# Nanobody mutations against a GFA family protein

Target, a GFA family protein from Xanthomonadaceae: MQANPTAATPLVATCHCGGTRIEVAVPPPELTACNCSFCSKRGGLWTYYPRDQVVVHATLHRASYSSDRMQHVHYHCARCGCSTHSDLLCSWTEDGPDFSQPRVCVNARLFDGLDLSALPVVELDGRNEW

Starting nanobody, numbered sequentially along its chain: QVQLQESGGGLVQAGGSLRLSCAASGSDFDKYLVGWYRQAPGKQRELVAVIGKDYTNYADSVKGRFTISRDNAKNTVYLQMDSLRPEDTAVYYCNADRGSYIYGQYWGQGTQVTVSS

The two are predicted to dock like this:
């Protein structure tokens, strides 16, 4: 793909076995590290996109997990175990969650060729604030 | 938080040009992914173009005709629309998203673009 400035392709995230492939419109502007129990056990570095800026192409081995309380849907590859992406029912605002603005969360560790150490990391204290 | 105001819409003949602006109030606008979307009557809203820090991307239907650009000193993102076609008629919306869980998405009110044959 030739945009200005151009990567050769859209930024692509793949799980280790290749069964999940995700394309985003542009590189993420920052990463989120959350310390809540669920995020700590998954070990992901998260970024968030409006739904229309993410395309999930391949989901050959996709499995899901959803807590009854939150109803977000968190996906992983059942073959290789990678946490891949989530369908989030809301965006967070200063006034609380806004369910009219859902998002896609992507595990940035899966982006091919992205230097994660060059991106700012925002620490989210989910253990104490959720 | 960010407030967005679109401008520059209007009526134009097919083959003509328009330049849309999305002016932002609020801090850190240069750290947002900014997208232009459009919605024609009876259709779903669709992404037209998006700009990040150093990268842009376009819907296939507008590649080569539309150009998104950003002026961080003015907190403004532009959509230059050339070679306009009647099928480009829609309300155009600006969206800003920081890619962080703790910041929401922000939308402008929309600006009407009408391309007459």
């Amino acid at each position: 793909m030739q945009a200005n400035p151009t990567a050769a392709t859209p930024l692509v995230a793949t799980c280790h076995c290749g069964g999940t492939r995700i394309e985003v419109a542009v590189p993420p502007p920052e990463l989120t590290a959350c310390n809540c129990s669920f995020c700590s056990k998954r070990g992901g570095l998260w970024t968030y996109y409006p739904r229309d800026q993410v395309v999930v192409h391949a989901t050959l081995h996709r499995a899901s997990y959803s807590s009854d309380r939150m109803q977000h849907v968190h996906y992983h590859c059942a073959r290789c175990g990678c946490s891949t992406h989530s369908d989030l029912l809301c965006s967070w605002t200063e006034d609380g969650p806004d369910f009219s603005q859902p998002r896609v969360c992507v595990n940035a560790r899966l982006f091919d060729g992205l230097d994660l150490s060059a991106l700012p990391v925002v620490e989210l204290d989910g253990r104490n604030e959720w | 938080q960010v407030q967005l105001q679109e401008s520059g819409g209007g009526l134009v003949q097919a083959g003509g040009s328009l330049r849309l602006s999305c002016a932002a109030s609020g801090s850190d606008f240069d750290k947002y992914l900014v997208g232009w979307y459009r919605q024609a009557p009876g259709k779903q809203r669709e992404l037209v173009a998006v700009i990040g820090k150093d990268y842009t991307n376009y819907a296939d239907s507008v590649k080569g005709r539309f150009t998104i650009s950003r002026d961080n000193a003015k907190n403004t993102v532009y959509l230059q629309m050339d070679s306009l076609r009647p099928e480009d008629t829609a309300v155009y919306y600006c969206n800003a998203d920081r890619g962080s869980y703790i910041y929401g998405q922000y939308w402008g009110q929309g600006t009407q673009v009408t391309v007459s044959s």

All structures and binding changes here are computed predictions, not measurements.

## S100Y

In CDR3, S100 hydrogen-bonds through its backbone to target R103. By your best estimate, does S100Y strengthen, weaken or preserve binding?

Prediction: It weakens binding. The model cannot place this candidate reliably, perhaps because a tyrosine ring crowds the loop.

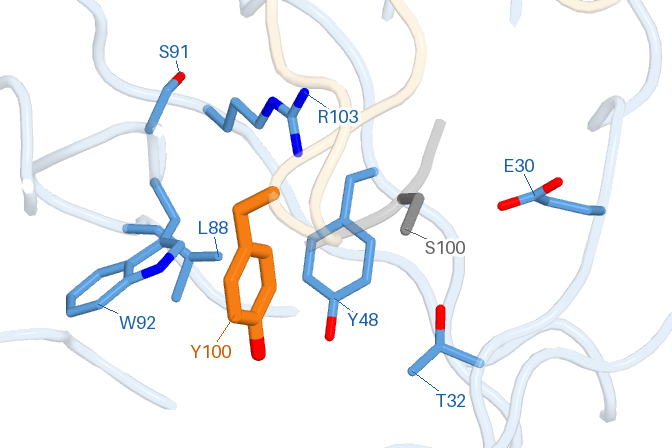
S100Y overlaid on the parent's pose near target Y48, W92 and R103, with the old side chain gray, the new one orange and target residues blue. These views use one predicted model apiece and draw its polar contacts as dashes; a bond that most other predictions lack is treated as absent in the text.

## D54Y

D54, in CDR2, only grazes target N4 and P5. In the model, does D54Y tighten or loosen the complex?

Prediction: It loosens the complex, and the binding position becomes uncertain. Aspartate's faint contacts do not explain why.

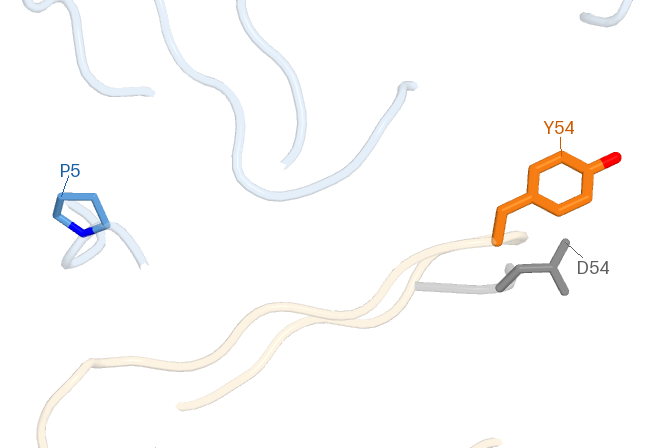
D54Y beside target P5.

## Y55W and D97L

Y55 in CDR2 rests against target V26 and P27. D97 in CDR3 touches target P50 and forms a salt bridge with R103. Is this pair enhancing, neutral or detrimental for affinity?

Prediction: Detrimental, with no dependable docking. Leucine cannot keep the salt bridge, but the larger tryptophan could also be responsible.

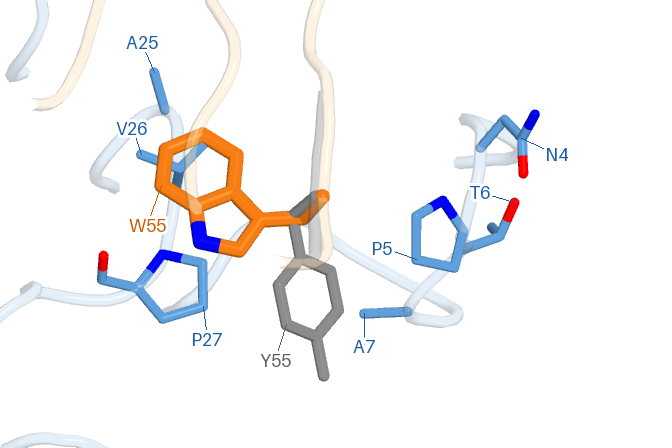
Y55W overlaid on the parent's pose near target V26 and P27.

## G99S

G99, in CDR3, lightly brushes target P29, E30, T32, T47 and Y48. Would you expect G99S to strengthen, weaken or preserve binding?

Prediction: It strengthens binding. Serine settles against target P29, and binder Q105 gains a backbone hydrogen bond to target Q101. A small polar side chain may fill spare room and steady the loop. This candidate becomes the parent sequence.

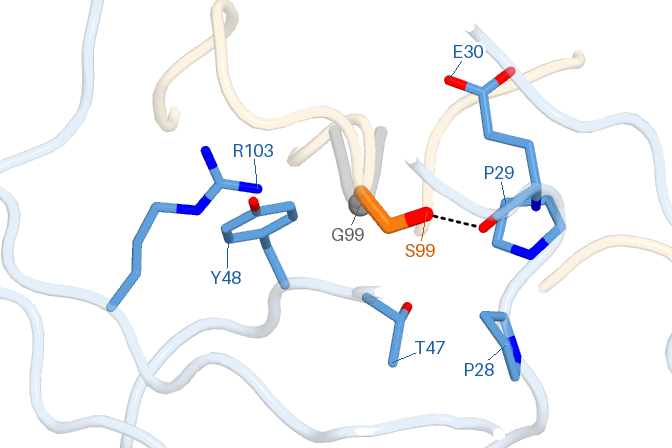
G99S near target P29, E30 and Y48.

## Y101T and Y103G

In CDR3, Y101 contacts target Y48, W92 and L124 and hydrogen-bonds to W92. The backbone of binder Y103 hydrogen-bonds to target R103. Do Y101T and Y103G tighten or loosen the modelled complex?

Prediction: They loosen it greatly, leaving no clear binding mode. Losing two aromatic rings probably removes packing and loop support, though their shares cannot be separated.

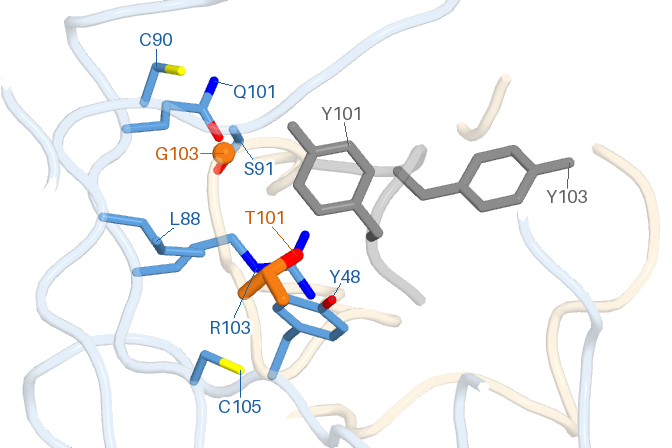
Y101T and Y103G overlaid on the parent's pose near target Y48, S91 and R103.

## Y55L and Y103Q

Binder Y55 lies against target V26 and P27, while binder Y103 makes its backbone bond to target R103. How would you classify this pair's effect on affinity?

Prediction: Strongly detrimental. The model finds no trustworthy placement. Neither replacement offers tyrosine's flat surface, and either could account for the loss.

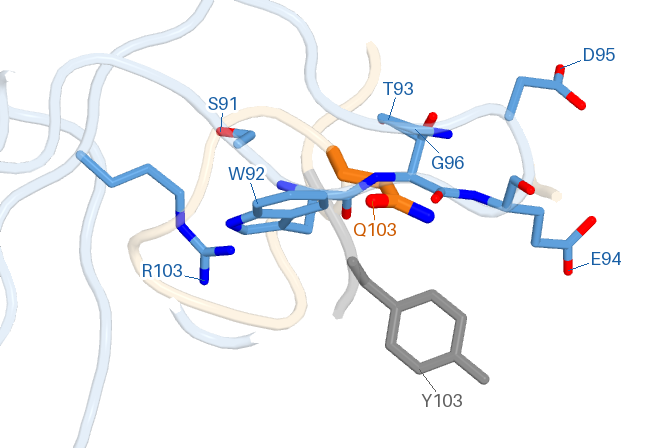
Y103Q overlaid on the parent's pose near target W92, E94 and R103.

## L33F and Y103F

L33, in CDR1, nestles against target V26, P29 and Y49. Binder Y103 has its backbone bond to target R103. What is your estimate of binding with phenylalanine at both positions?

Prediction: Much weaker, with the docking unresolved. Extra bulk at 33 or the missing hydroxyl at 103 might be the cause.

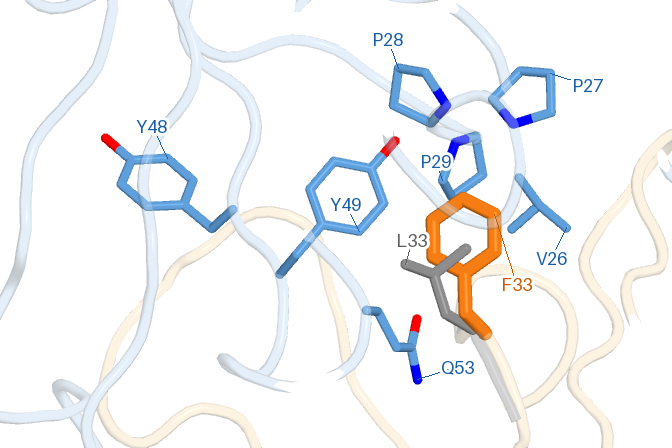
L33F overlaid on the parent's pose near target V26, P29 and Y49.

## Y103N

This candidate changes only binder Y103, whose backbone bonds to target R103. Does Y103N tighten or loosen the modelled complex?

Prediction: It loosens it greatly, and no reliable arrangement emerges. Asparagine has the same backbone, so the tyrosine side chain probably helps position CDR3. The earlier paired losses may partly reflect this.

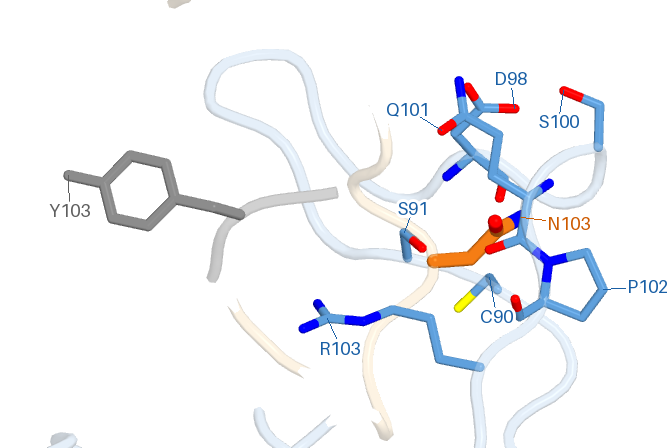
Y103N overlaid on the parent's pose near target S91, Q101 and R103.

## L33N

Binder L33 makes nonpolar contacts with target V26, P29 and Y49. Is L33N enhancing, neutral or detrimental for affinity?

Prediction: Strongly enhancing. Asparagine gives up target Y49, keeps V26 and P29, and hydrogen-bonds to the backbone of P27. Its amide likely satisfies a backbone group that leucine cannot.

Elsewhere, binder V50 gains contact with target A25, and binder L47 and N57 reach target M1. Binder Y55 loses target V26, and binder Q105 loses its bond to the target P102 backbone. This candidate becomes the parent sequence.

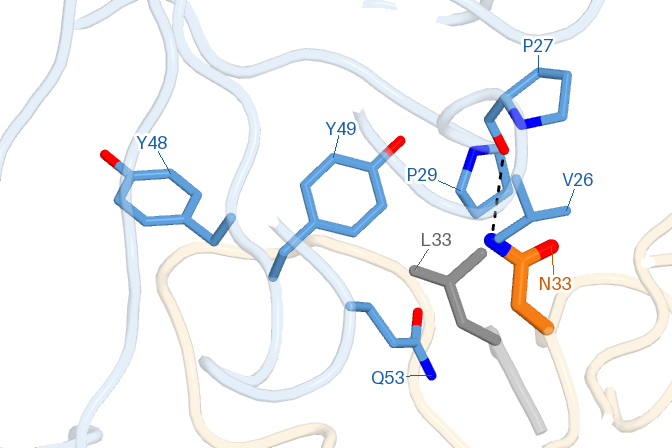
L33N near target V26, P27 and P29.

## T56I

T56, in CDR2, shares a backbone-to-backbone hydrogen bond with target N4. By your estimate, does T56I strengthen, weaken or preserve binding?

Prediction: It weakens binding greatly. Isoleucine touches target N4, but the hydrogen bond disappears. Binder R45 loses a salt bridge to target D52, and binder L47 and N57 lose target M1. The greasier side chain may displace the target's N-terminal segment.

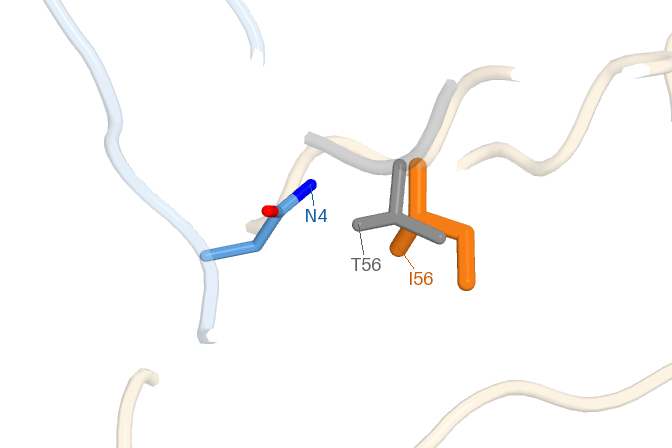
T56I beside target N4.

## I51R

I51, in CDR2, makes only glancing contact with target V26. In the model, does I51R tighten or loosen the complex?

Prediction: It loosens the complex. Arginine is just as marginal at target V26, while binder L47 and N57 lose target M1. The effect is probably indirect, perhaps through disturbed packing beneath CDR2.

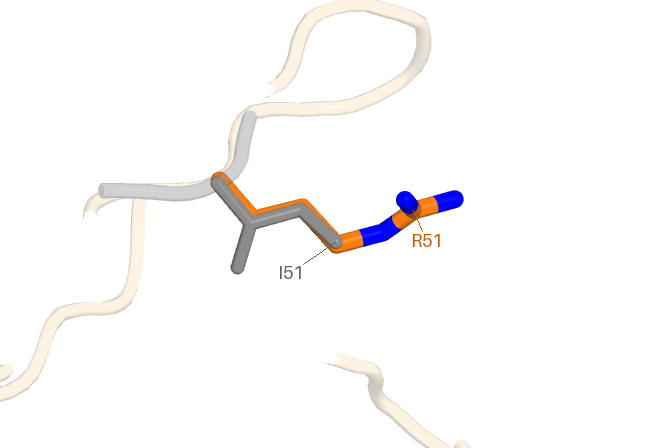
I51R, with no target residue close enough to draw.

## N57D

N57, in CDR2, touches target M1 and hydrogen-bonds to the backbones of Q2 and A25. How would you classify N57D's effect on affinity?

Prediction: Strongly detrimental, with the nanobody's placement in doubt. Aspartate is similar in size but cannot donate side-chain hydrogen bonds, and backbone carbonyls would likely disfavor its charge.

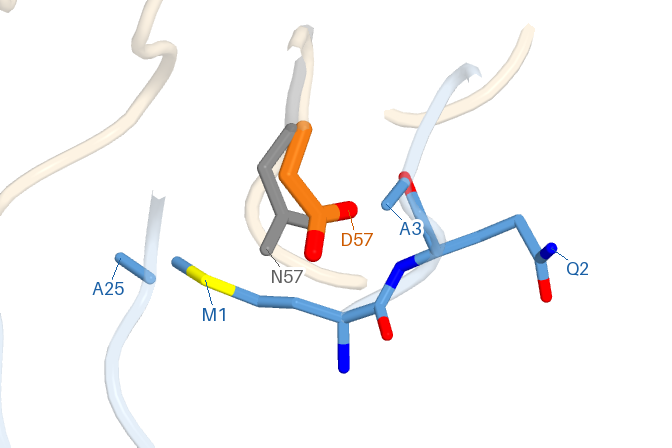
N57D overlaid on the parent's pose near target M1, Q2 and A25.

## I51P and Y101F

Binder I51 skims target V26. Binder Y101 lies among target Y48, W92 and L124, hydrogen-bonding to W92. Would you expect this pair to strengthen, weaken or preserve binding?

Prediction: It weakens binding greatly, and the model settles on no convincing complex. Proline may distort the start of CDR2, and phenylalanine lacks a hydrogen-bonding hydroxyl. Neither effect is isolated.

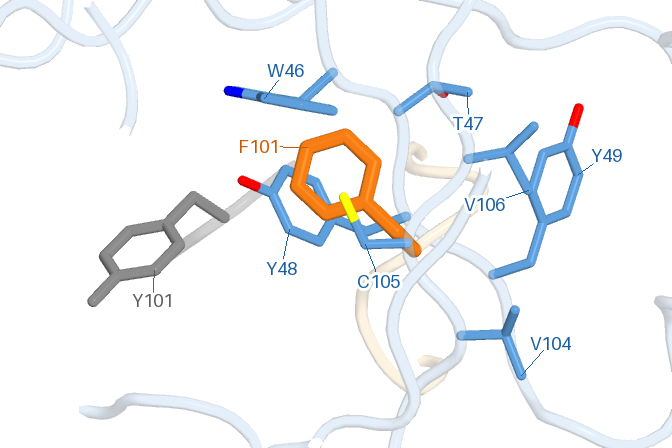
Y101F overlaid on the parent's pose near target T47, Y48 and Y49.

## S99E

In the parent sequence, S99 touches target P29 and bonds to the target Y48 backbone through both its own backbone and its side chain. Does S99E tighten or loosen the modelled complex?

Prediction: It loosens it greatly, leaving the binding mode undefined. Glutamate cannot replace serine's hydroxyl as a donor, and nearby target E30 may repel it.

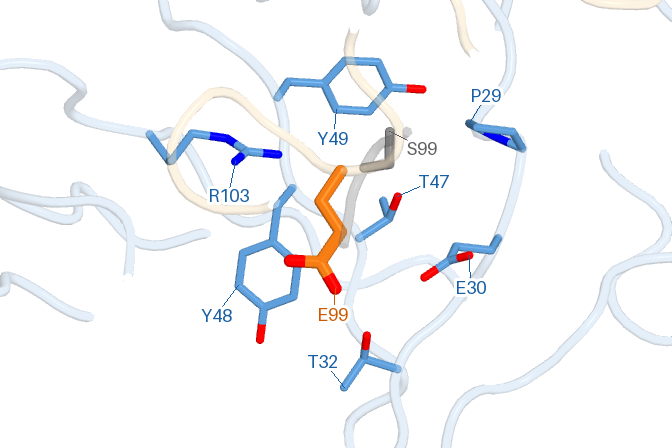
S99E overlaid on the parent's pose near target P29, E30 and Y48.

## N95Q and S99N

N95, at the base of CDR3, just reaches target Q53. Binder S99 contacts target P29 and bonds to the Y48 backbone. Is this pair enhancing, neutral or detrimental for affinity?

Prediction: Enhancing. N99 keeps serine's interactions and adds contact with target Y49, while Q95 only brushes target P50 and Q53. Binder D97 loses target P50, and binder Q105 loses packing and a hydrogen bond at target Q101.

Asparagine's longer polar reach could explain the gain, but neither mutation is tested alone. Both enter the parent sequence.

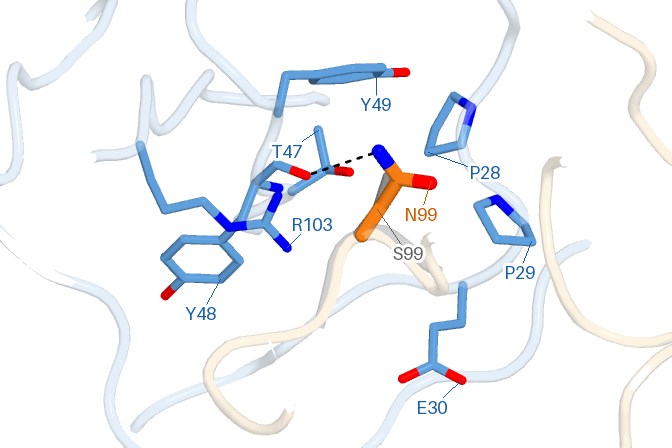
S99N near target P29, Y48 and Y49.

## Q95Y and D97L

Binder Q95 grazes target P50 and Q53, and binder D97 forms a salt bridge with target R103. What is your estimate of binding with Q95Y and D97L?

Prediction: Much weaker, with no secure placement. Both candidates containing D97L fare worse, which suggests the salt bridge matters, but each carries a second mutation.

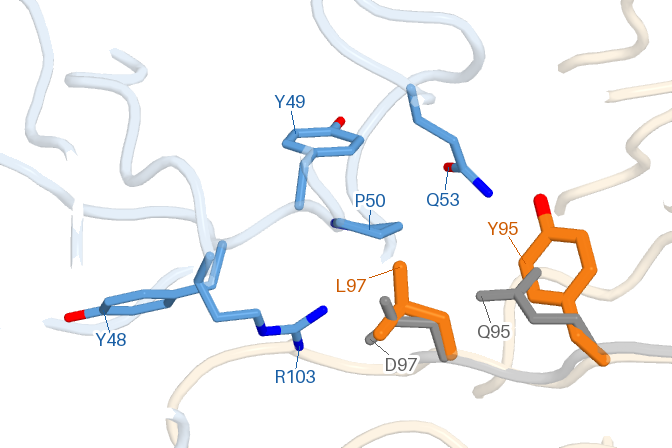
Q95Y and D97L overlaid on the parent's pose near target P50, Q53 and R103.

## N99L

Binder N99 touches target P29 and Y49 and makes two kinds of hydrogen bond to the Y48 backbone. In the model, does N99L tighten or loosen the complex?

Prediction: It loosens it greatly. Leucine contacts target P29, Y48 and Y49 and keeps the backbone-to-backbone bond, but loses the side-chain bond. Binder N33 also loses its hold on target V26, P27 and P29.

New contacts from binder Y55, S100 and Q105 to target V26, E30 and Q101, respectively, do not compensate. Leucine likely removes a polar anchor and displaces CDR1, so the parent sequence keeps N99.

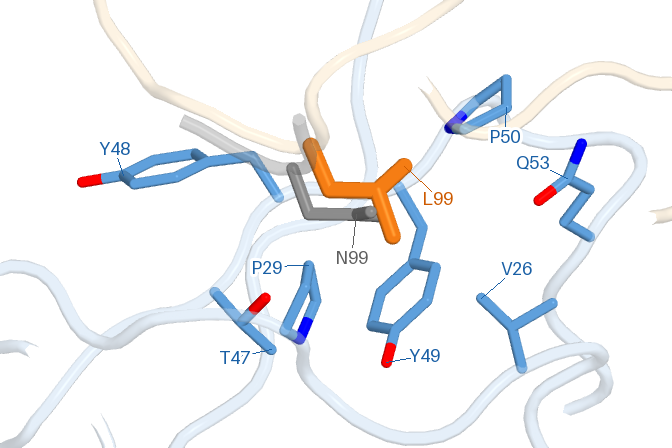
N99L near target P29, Y48 and Y49.

## What this target wants from a binder

The best design carries L33N, N95Q and G99N. It has a confidently modelled interface and is predicted to bind much better than the starting nanobody.

Final sequence: QVQLQESGGGLVQAGGSLRLSCAASGSDFDKYNVGWYRQAPGKQRELVAVIGKDYTNYADSVKGRFTISRDNAKNTVYLQMDSLRPEDTAVYYCQADRNSYIYGQYWGQGTQVTVSS

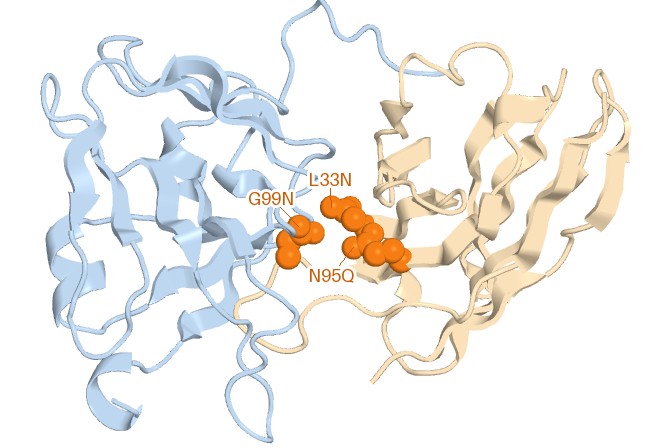
The final complex, with the target pale blue, the binder pale orange and side chains changed from the start as orange spheres.

The predictions favor compact, neutral hydrogen-bond donors facing the target's backbone: binder N33 at target P27, N57 at A25, and N99 at Y48. Serine also suits position 99.

They also favor keeping the binder's tyrosines. In the final model, Y55 covers target A3, P10, L11 and P27. Binder Y101 lies against target Y48, W92, L124 and W130, while binder Y103 meets target W92 and E94. Only Y103 is tested by a single mutation.

Salt bridges join binder D97 to target R103 and binder R98 to target E30. Framework Y37 hydrogen-bonds to target D52 and Q53. Keeping these is reasonable, although their individual contributions are untested.

The predictions disfavor negative charge at binder positions 57 and 99, arginine at 51, tyrosine at 54 or 100, and swapping polar residues for hydrophobic ones at 56 or 99. Added bulk appears less useful here than a well-placed hydrogen bond.